# Shaping a helical minibinder against a plant cysteine proteinase inhibitor

The target was a cysteine proteinase inhibitor from a flowering plant (Mesangiospermae).

Target sequence: MALVGGIKEKEGSANSLEIETLAQFAIDEHNKKENALLEFHRVVNTKEQVVAGTIYYITLEATDGDKKKIYEAKIWVKPWANFKEVQEFKYVGDADAPAEGSSS

The site centered on two loops and their flanking strands, and the binder was a helical miniprotein of 93 residues. All structures and outcomes described here were predicted by computation, not measured in experiments.

Starting binder sequence: SMVATAKLYLGEVNYYIRGFERVVRESRSPTIIQISRDSLGDLRAGRRTLRSIINNGVTPDSAEDLRRAKIMINFFRGKHATFRRKVAVEKAQ

Predicted starting complex, target first:
Amino acid sequence: MALVGGIKEKEGSANSLEIETLAQFAIDEHNKKENALLEFHRVVNTKEQVVAGTIYYITLEATDGDKKKIYEAKIWVKPWANFKEVQEFKYVGDADAPAEGSSS
Amino acid sequence: SMVATAKLYLGEVNYYIRGFERVVRESRSPTIIQISRDSLGDLRAGRRTLRSIINNGVTPDSAEDLRRAKIMINFFRGKHATFRRKVAVEKAQ
């Protein structure tokens, strides 16, 4: 068990409109940065960290071409400053694991 | 008035600044200290805005500035109390 900056899992709806908006924001920023065409599918899981504002750790499923992939986005939000920043967007894995030596 | 509101908010912001400054001085937790230092940055920026309204008068931006200051105050009210309690628990141990 690790207490890291007060990170807490957010129980309840993984698909609340607020969290989906942040997930879409992270996908949009990633697509612009990497010239990618990911399409948001759903939020899988959300964790929060109380800092000066809130850091959201969103596990999301997005479509890349014909494949569904899992990503983790780290987003820092300060509502009083109208501030949102994607601090990290990383590929975690595919929804379906391939059996051959294709890239993972 | 907007100036009167700014003065009210300034009092609350100053209270939270003093509280987080005490947390930074007294906490044994590097995480709580760092979060408190970051919080002070936001609170001090808000304080500068409020002081400007009070000292330099209302501008077209003042209504939005006060709205954002209220959001910040509401956020830090809970966090200030929580962190002050955590420091008290640390000292009792």

One target loop carried V51, A52 and G53, following V50 on a strand. The other carried P79 and W80, following K78. In the starting binder, helix 2 placed I35 against target V51 and D42 against target K78 and W80. Helix 3 gathered R68, I71, M72, F75 and F76 around target W80, while its F75, F76 and K79 reached the target segment from V50 to G53.

## Facing the target's V51–G53 loop

The first design carried S39F in binder helix 2 and was predicted to weaken binding. The serine had only grazed target A52, and with phenylalanine the binder could not be placed reliably. There may have been too little room for a ring so close to the loop. The starting sequence remained the working design, the best so far and the basis for the next comparison.

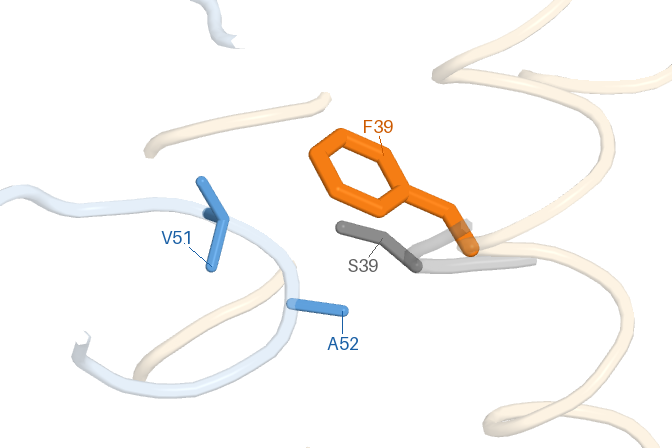
Binder S39F beside target V51 and A52, with the old side chain in gray, the new one in orange and target residues in blue. Each close-up shows one of several predicted models, with close polar atoms joined by dashes; the description keeps to bonds found in a majority of the models.

F75E, in helix 3, was computed to be strongly unfavorable. The phenylalanine had bridged both loops, touching target V50, A52, G53 and W80, whereas the glutamate design had no dependable binding arrangement. Burying a carboxylate there probably cost it its surrounding water without supplying a positive partner.

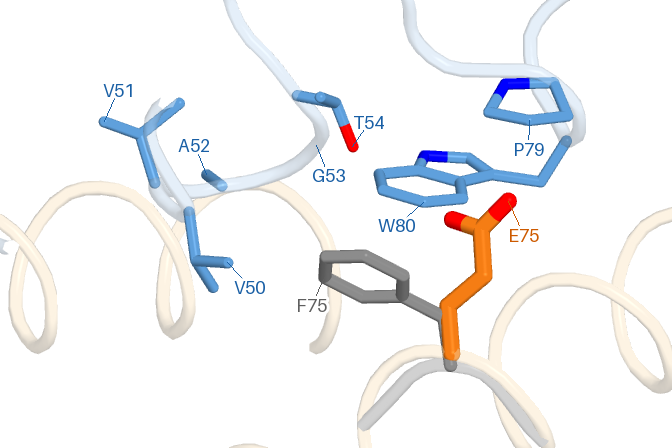
Binder F75E overlaid on the earlier pose, among target V50 to T54, P79 and W80.

F75H, at the same position, was predicted to strengthen binding. Histidine kept the contacts with target G53 and W80, gave up those with V50 and A52, and formed hydrogen bonds to the backbone of V51 and G53. Its ring apparently suited a spot that offered both a surface to lie against and polar backbone groups to satisfy. This became the working design.

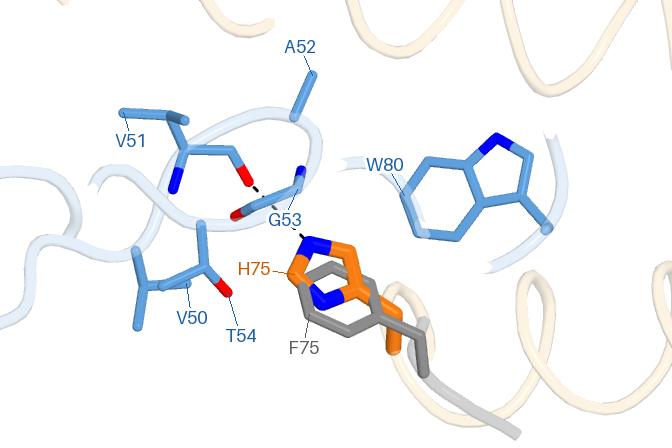
Binder F75H with target V50 to T54 and W80.

## Around target K78 and W80

Together, R68V and I71Y in helix 3 were expected to hurt badly. Binder R68 had rested against target W80, and binder I71 against target P79 and W80; afterward, no reliable complex emerged. Valine may have been too short or tyrosine too bulky, but the design could not separate the two effects.

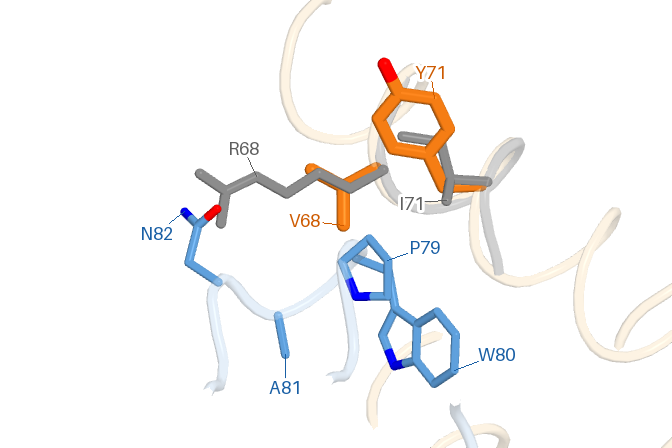
Binder R68V and I71Y superimposed on the earlier pose, near target P79, W80, A81 and N82.

Another helix 3 pair, R68D and H75N, was predicted to be severely damaging. Both original residues had touched target W80, and the histidine had also bonded to the backbone of the neighboring loop. The new design's position on the target was uncertain. Two short polar side chains would plausibly cover the tryptophan less well, although neither could be blamed individually.

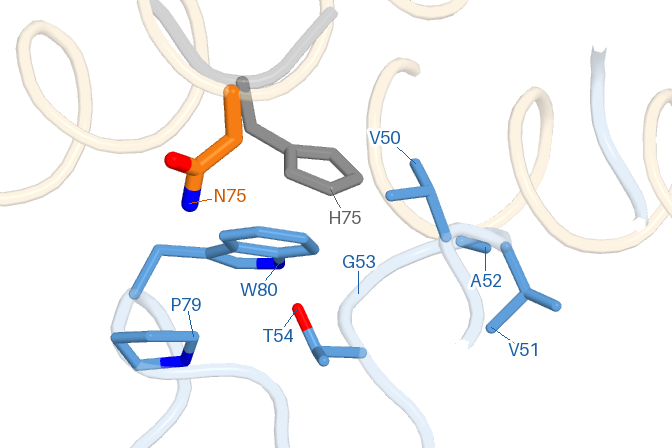
Binder H75N laid onto the earlier pose, with target V50 to T54, P79 and W80.

Combining D42Y in helix 2 with R68K in helix 3 was computed to be highly unfavorable. Binder D42 had formed a salt bridge with target K78 and a hydrogen bond to target W80, the residue that binder R68 also touched. No trustworthy pose was obtained. Tyrosine could not supply the negative charge for that salt bridge, which offered one explanation, though this design alone did not isolate it.

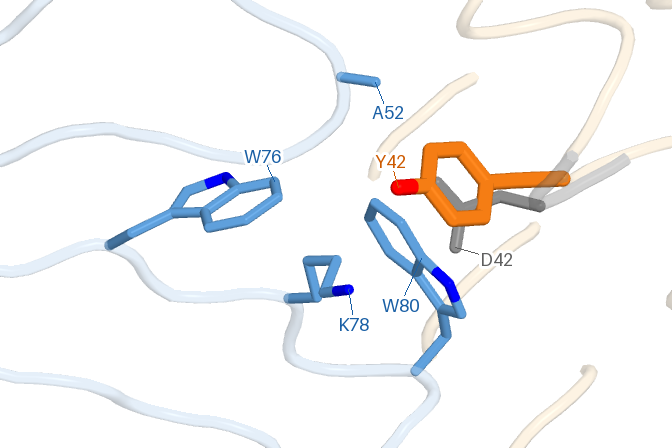
Binder D42Y beside target A52, W76, K78 and W80.

On its own, D42V was predicted to weaken binding greatly. Valine could reproduce neither the aspartate's charge pairing with target K78 nor its hydrogen bond to W80, and the binder no longer docked convincingly. Since the two side chains are not very different in size, the result suggested that the polar chemistry mattered here. D42 was retained.

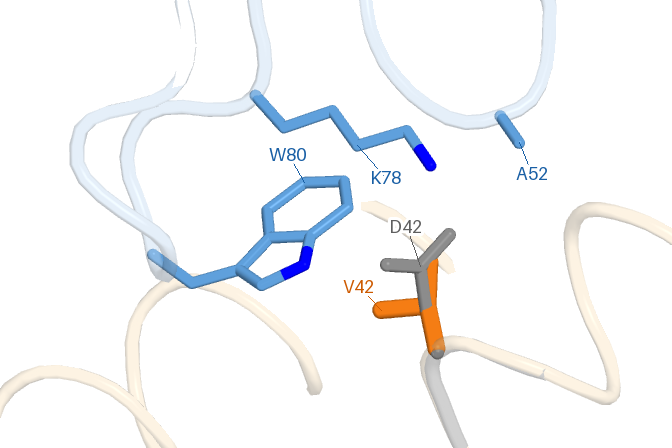
Binder D42V overlaid on the earlier pose, with target A52, K78 and W80.

## The rim, the scaffold and the target's N-terminal segment

I32Y, in helix 2, was expected to hurt. Neither the isoleucine nor the tyrosine made a persistent contact with the target, so the contacts did not explain the result.

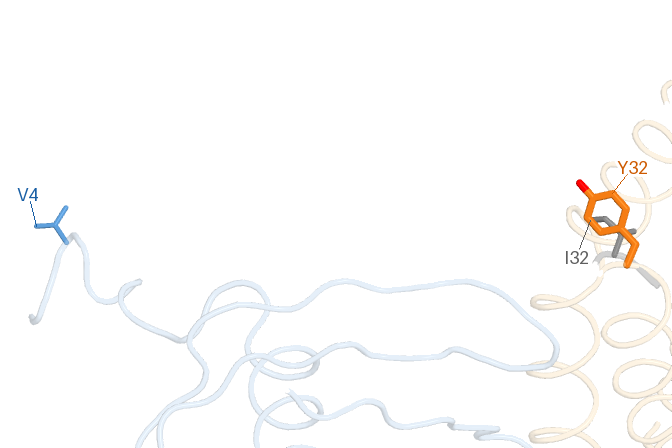
Binder I32Y with target V4.

In binder helix 1, V3I was predicted to be tolerated, leaving binding about the same. The position lay away from the target both before and after, and one extra carbon on a similar branched side chain presumably changed little. The working design kept its valine.

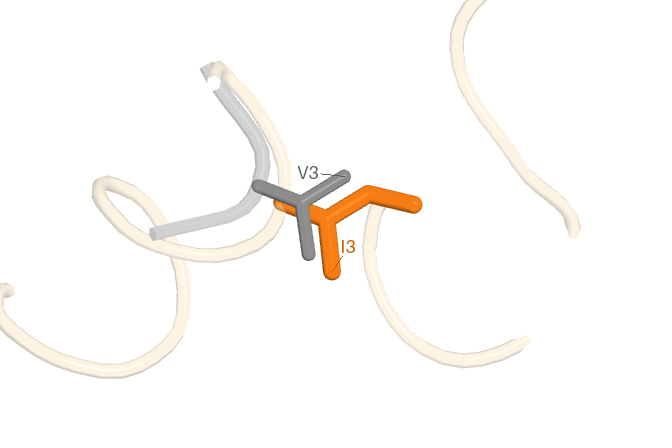
Binder V3I, with no target residue near enough to be shown.

The helix 3 replacement F83L was computed to be very unfavorable. In the working design, the phenylalanine had leaned on V4 near the target's N terminus, while the leucine design gave no well-defined complex. Leucine is also hydrophobic, so the reach or flat shape of the ring may have been what counted.

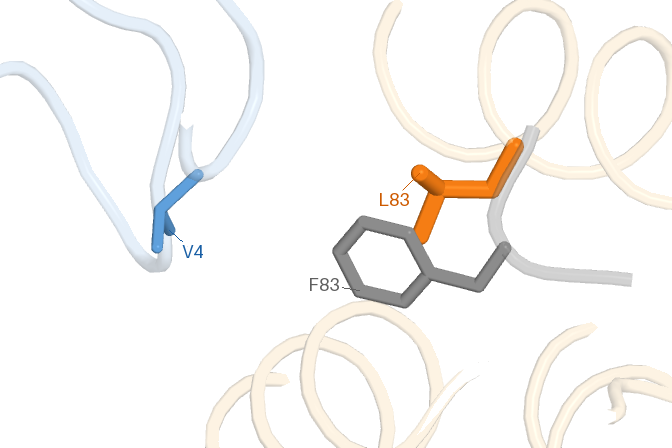
Binder F83L next to target V4.

A design with both F76A and F83Y in helix 3 was predicted to be heavily damaging. Binder F76 had contacted target A52 and W80, and binder F83 had contacted target V4. The altered binder could not be positioned with confidence. Alanine removed a ring that spanned the two loops, and tyrosine added a hydroxyl near a nonpolar partner; either or both could have been responsible.

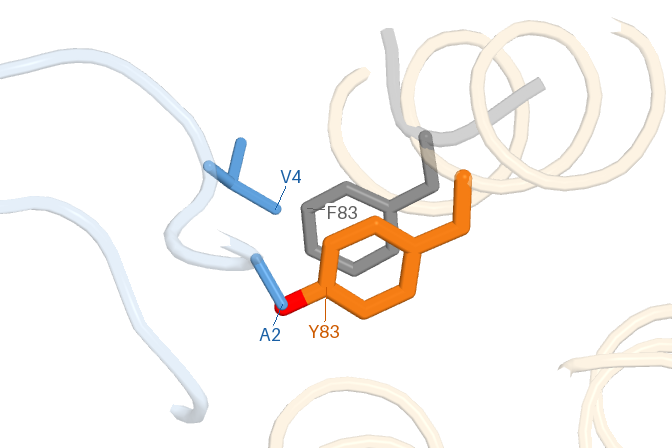
Binder F83Y near target A2 and V4.

## The flanks of the two loops

R68K alone was computed to be essentially neutral, and it was not carried forward. Lysine lay against target W80 as arginine had, consistent with either long, positive side chain suiting the tryptophan ring. This also pointed to D42Y as the likely source of the damage when the two replacements had been combined.

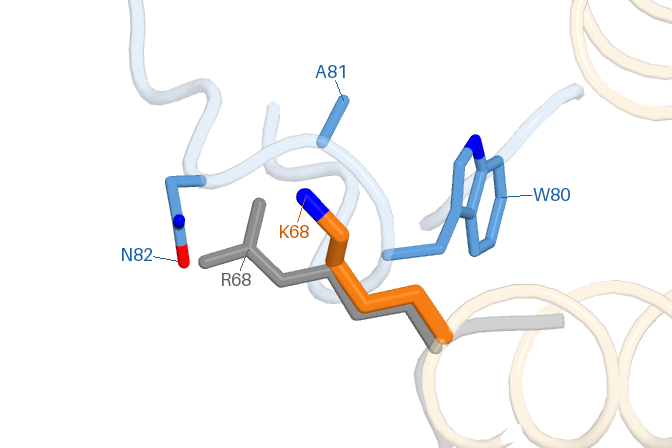
Binder R68K alongside target W80, A81 and N82.

The helix 2 replacement I35A was predicted to weaken binding sharply. In the working design, isoleucine had touched both target V4 and V51, and with alanine no credible placement was found. A single methyl group was probably too small to fill the space beside the two valines.

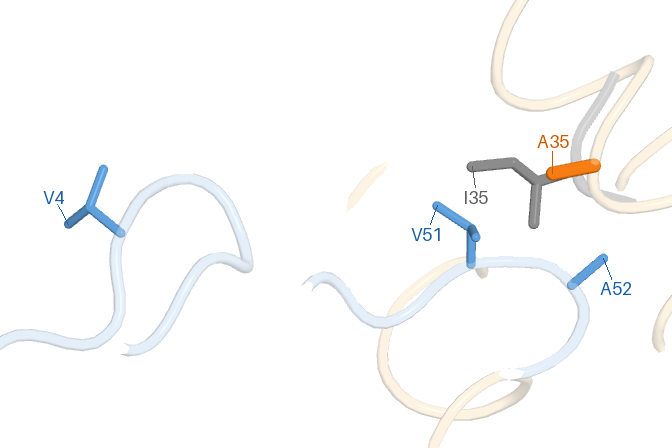
Binder I35A with target V4, V51 and A52.

R68E, in helix 3, was expected to hurt severely. Where arginine had covered part of target W80, glutamate left the binding arrangement unresolved. Set beside the tolerated lysine, this suggested a preference for positive charge, which can interact favorably with the electron-rich face of tryptophan. The paired designs containing R68V and R68D fitted that reading without proving it.

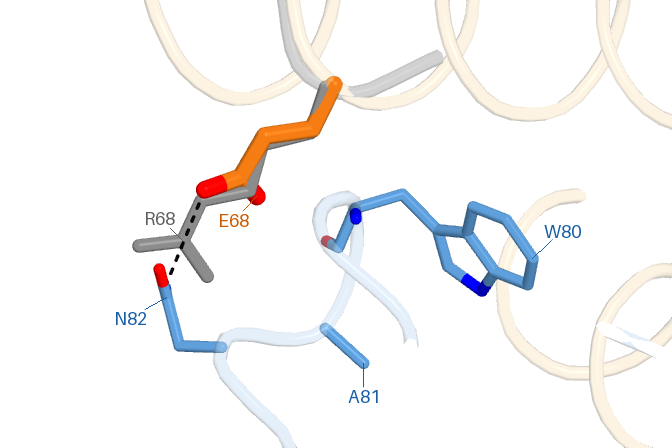
Binder R68E beside target W80, A81 and N82.

## Along target Q49–V51 and V4

K79F, in helix 3, was predicted to be advantageous. Lysine had touched target V50, whereas phenylalanine lay against both V50 and V51. Elsewhere, binder D38 gained a contact with target W76. A nonpolar side chain likely matched the adjacent valines better than one ending in a charge. K79F joined F75H in the working design.

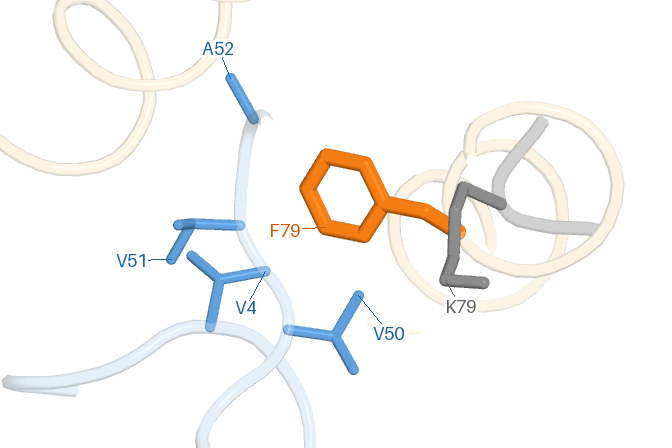
Binder K79F with target V4, V50, V51 and A52.

On that background, F83I was computed to be unfavorable. Isoleucine still reached target V4, as phenylalanine had. However, binder D38 lost its contact with target W76, and binder R68 lost a hydrogen bond that it had made to the backbone of target W80 in the working design. The branched side chain may have shifted how the whole binder sat, so F83 stayed.

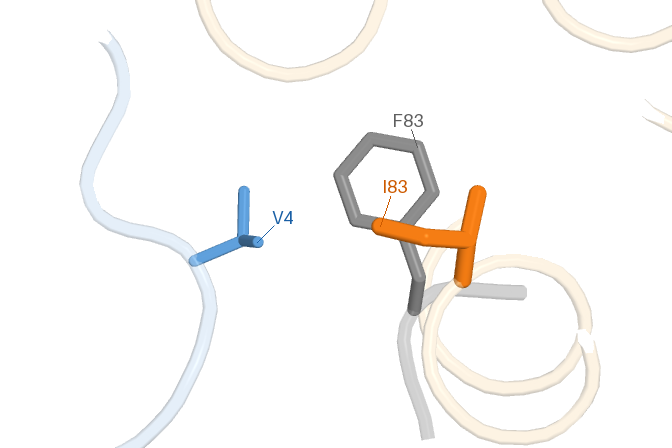
Binder F83I next to target V4.

T31E in helix 2, combined with F79L in helix 3, was expected to help. Threonine had made no lasting contact, but glutamate formed a hydrogen bond to target Q49. Leucine kept the phenylalanine's contact with target V51 while giving up V50. The contact between binder D38 and target W76 disappeared here too, as did the bond from binder R68 to the target W80 backbone, so neither seemed essential. The new polar link, the fit of leucine or both may have produced the gain, and the two replacements were kept together.

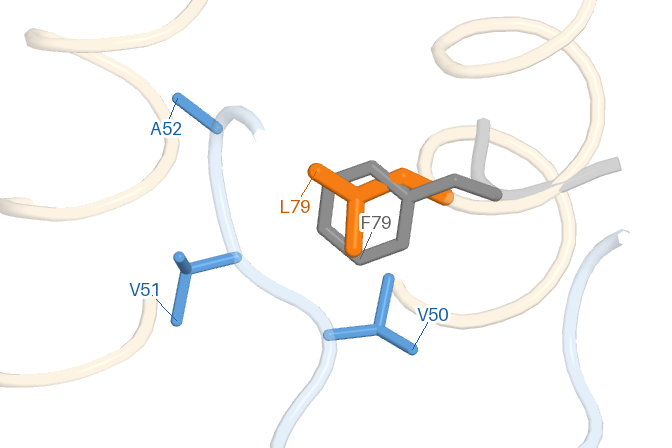
Binder F79L near target V50, V51 and A52, with the old binder laid onto the new pose.

## The interface as a whole

The best design overall carried T31E, F75H and F79L, the last amounting to K79L relative to the starting sequence. It was predicted to bind far better than the start, and its interface was modelled with confidence.

Final binder sequence: SMVATAKLYLGEVNYYIRGFERVVRESRSPEIIQISRDSLGDLRAGRRTLRSIINNGVTPDSAEDLRRAKIMINHFRGLHATFRRKVAVEKAQ

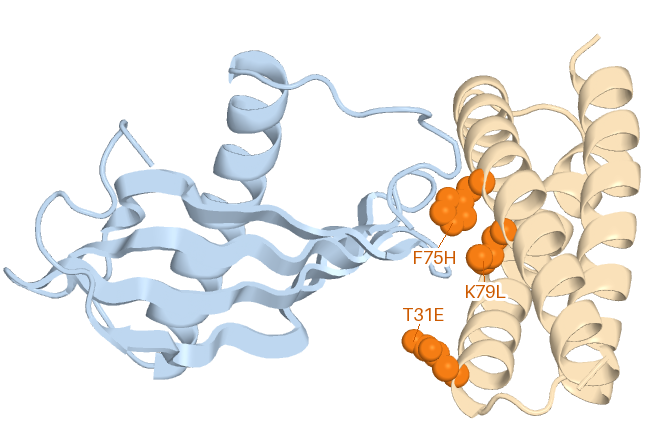
The final complex, with the target in pale blue, the binder in pale orange and side chains that differ from the start as orange spheres.

The predictions favored a binder that enclosed target W80 while meeting the neighboring loop with both polar and nonpolar groups. Around the tryptophan, they favored aspartate at binder position 42, paired with target K78, and a long positive side chain, arginine or lysine, at 68. Binder M72 and F76 completed that enclosure, although M72 was never varied and F76 was changed only in a pair. At 75, histidine was preferred, apparently because it combined a ring with hydrogen bonds to the target backbone.

Near the target's valines, the predictions favored substantial hydrophobic side chains on the binder: isoleucine at 35, leucine or phenylalanine at 79, and phenylalanine at 83, even though F83 was not among the final model's contacts. Glutamate at 31 reached target Q49, but was assessed only alongside leucine at 79.

The choices predicted to be worth avoiding were negative charge at binder positions 68 and 75, loss of the carboxylate at 42, a very small residue at 35, leucine or isoleucine at 83, and a bulky aromatic ring at 32 or 39.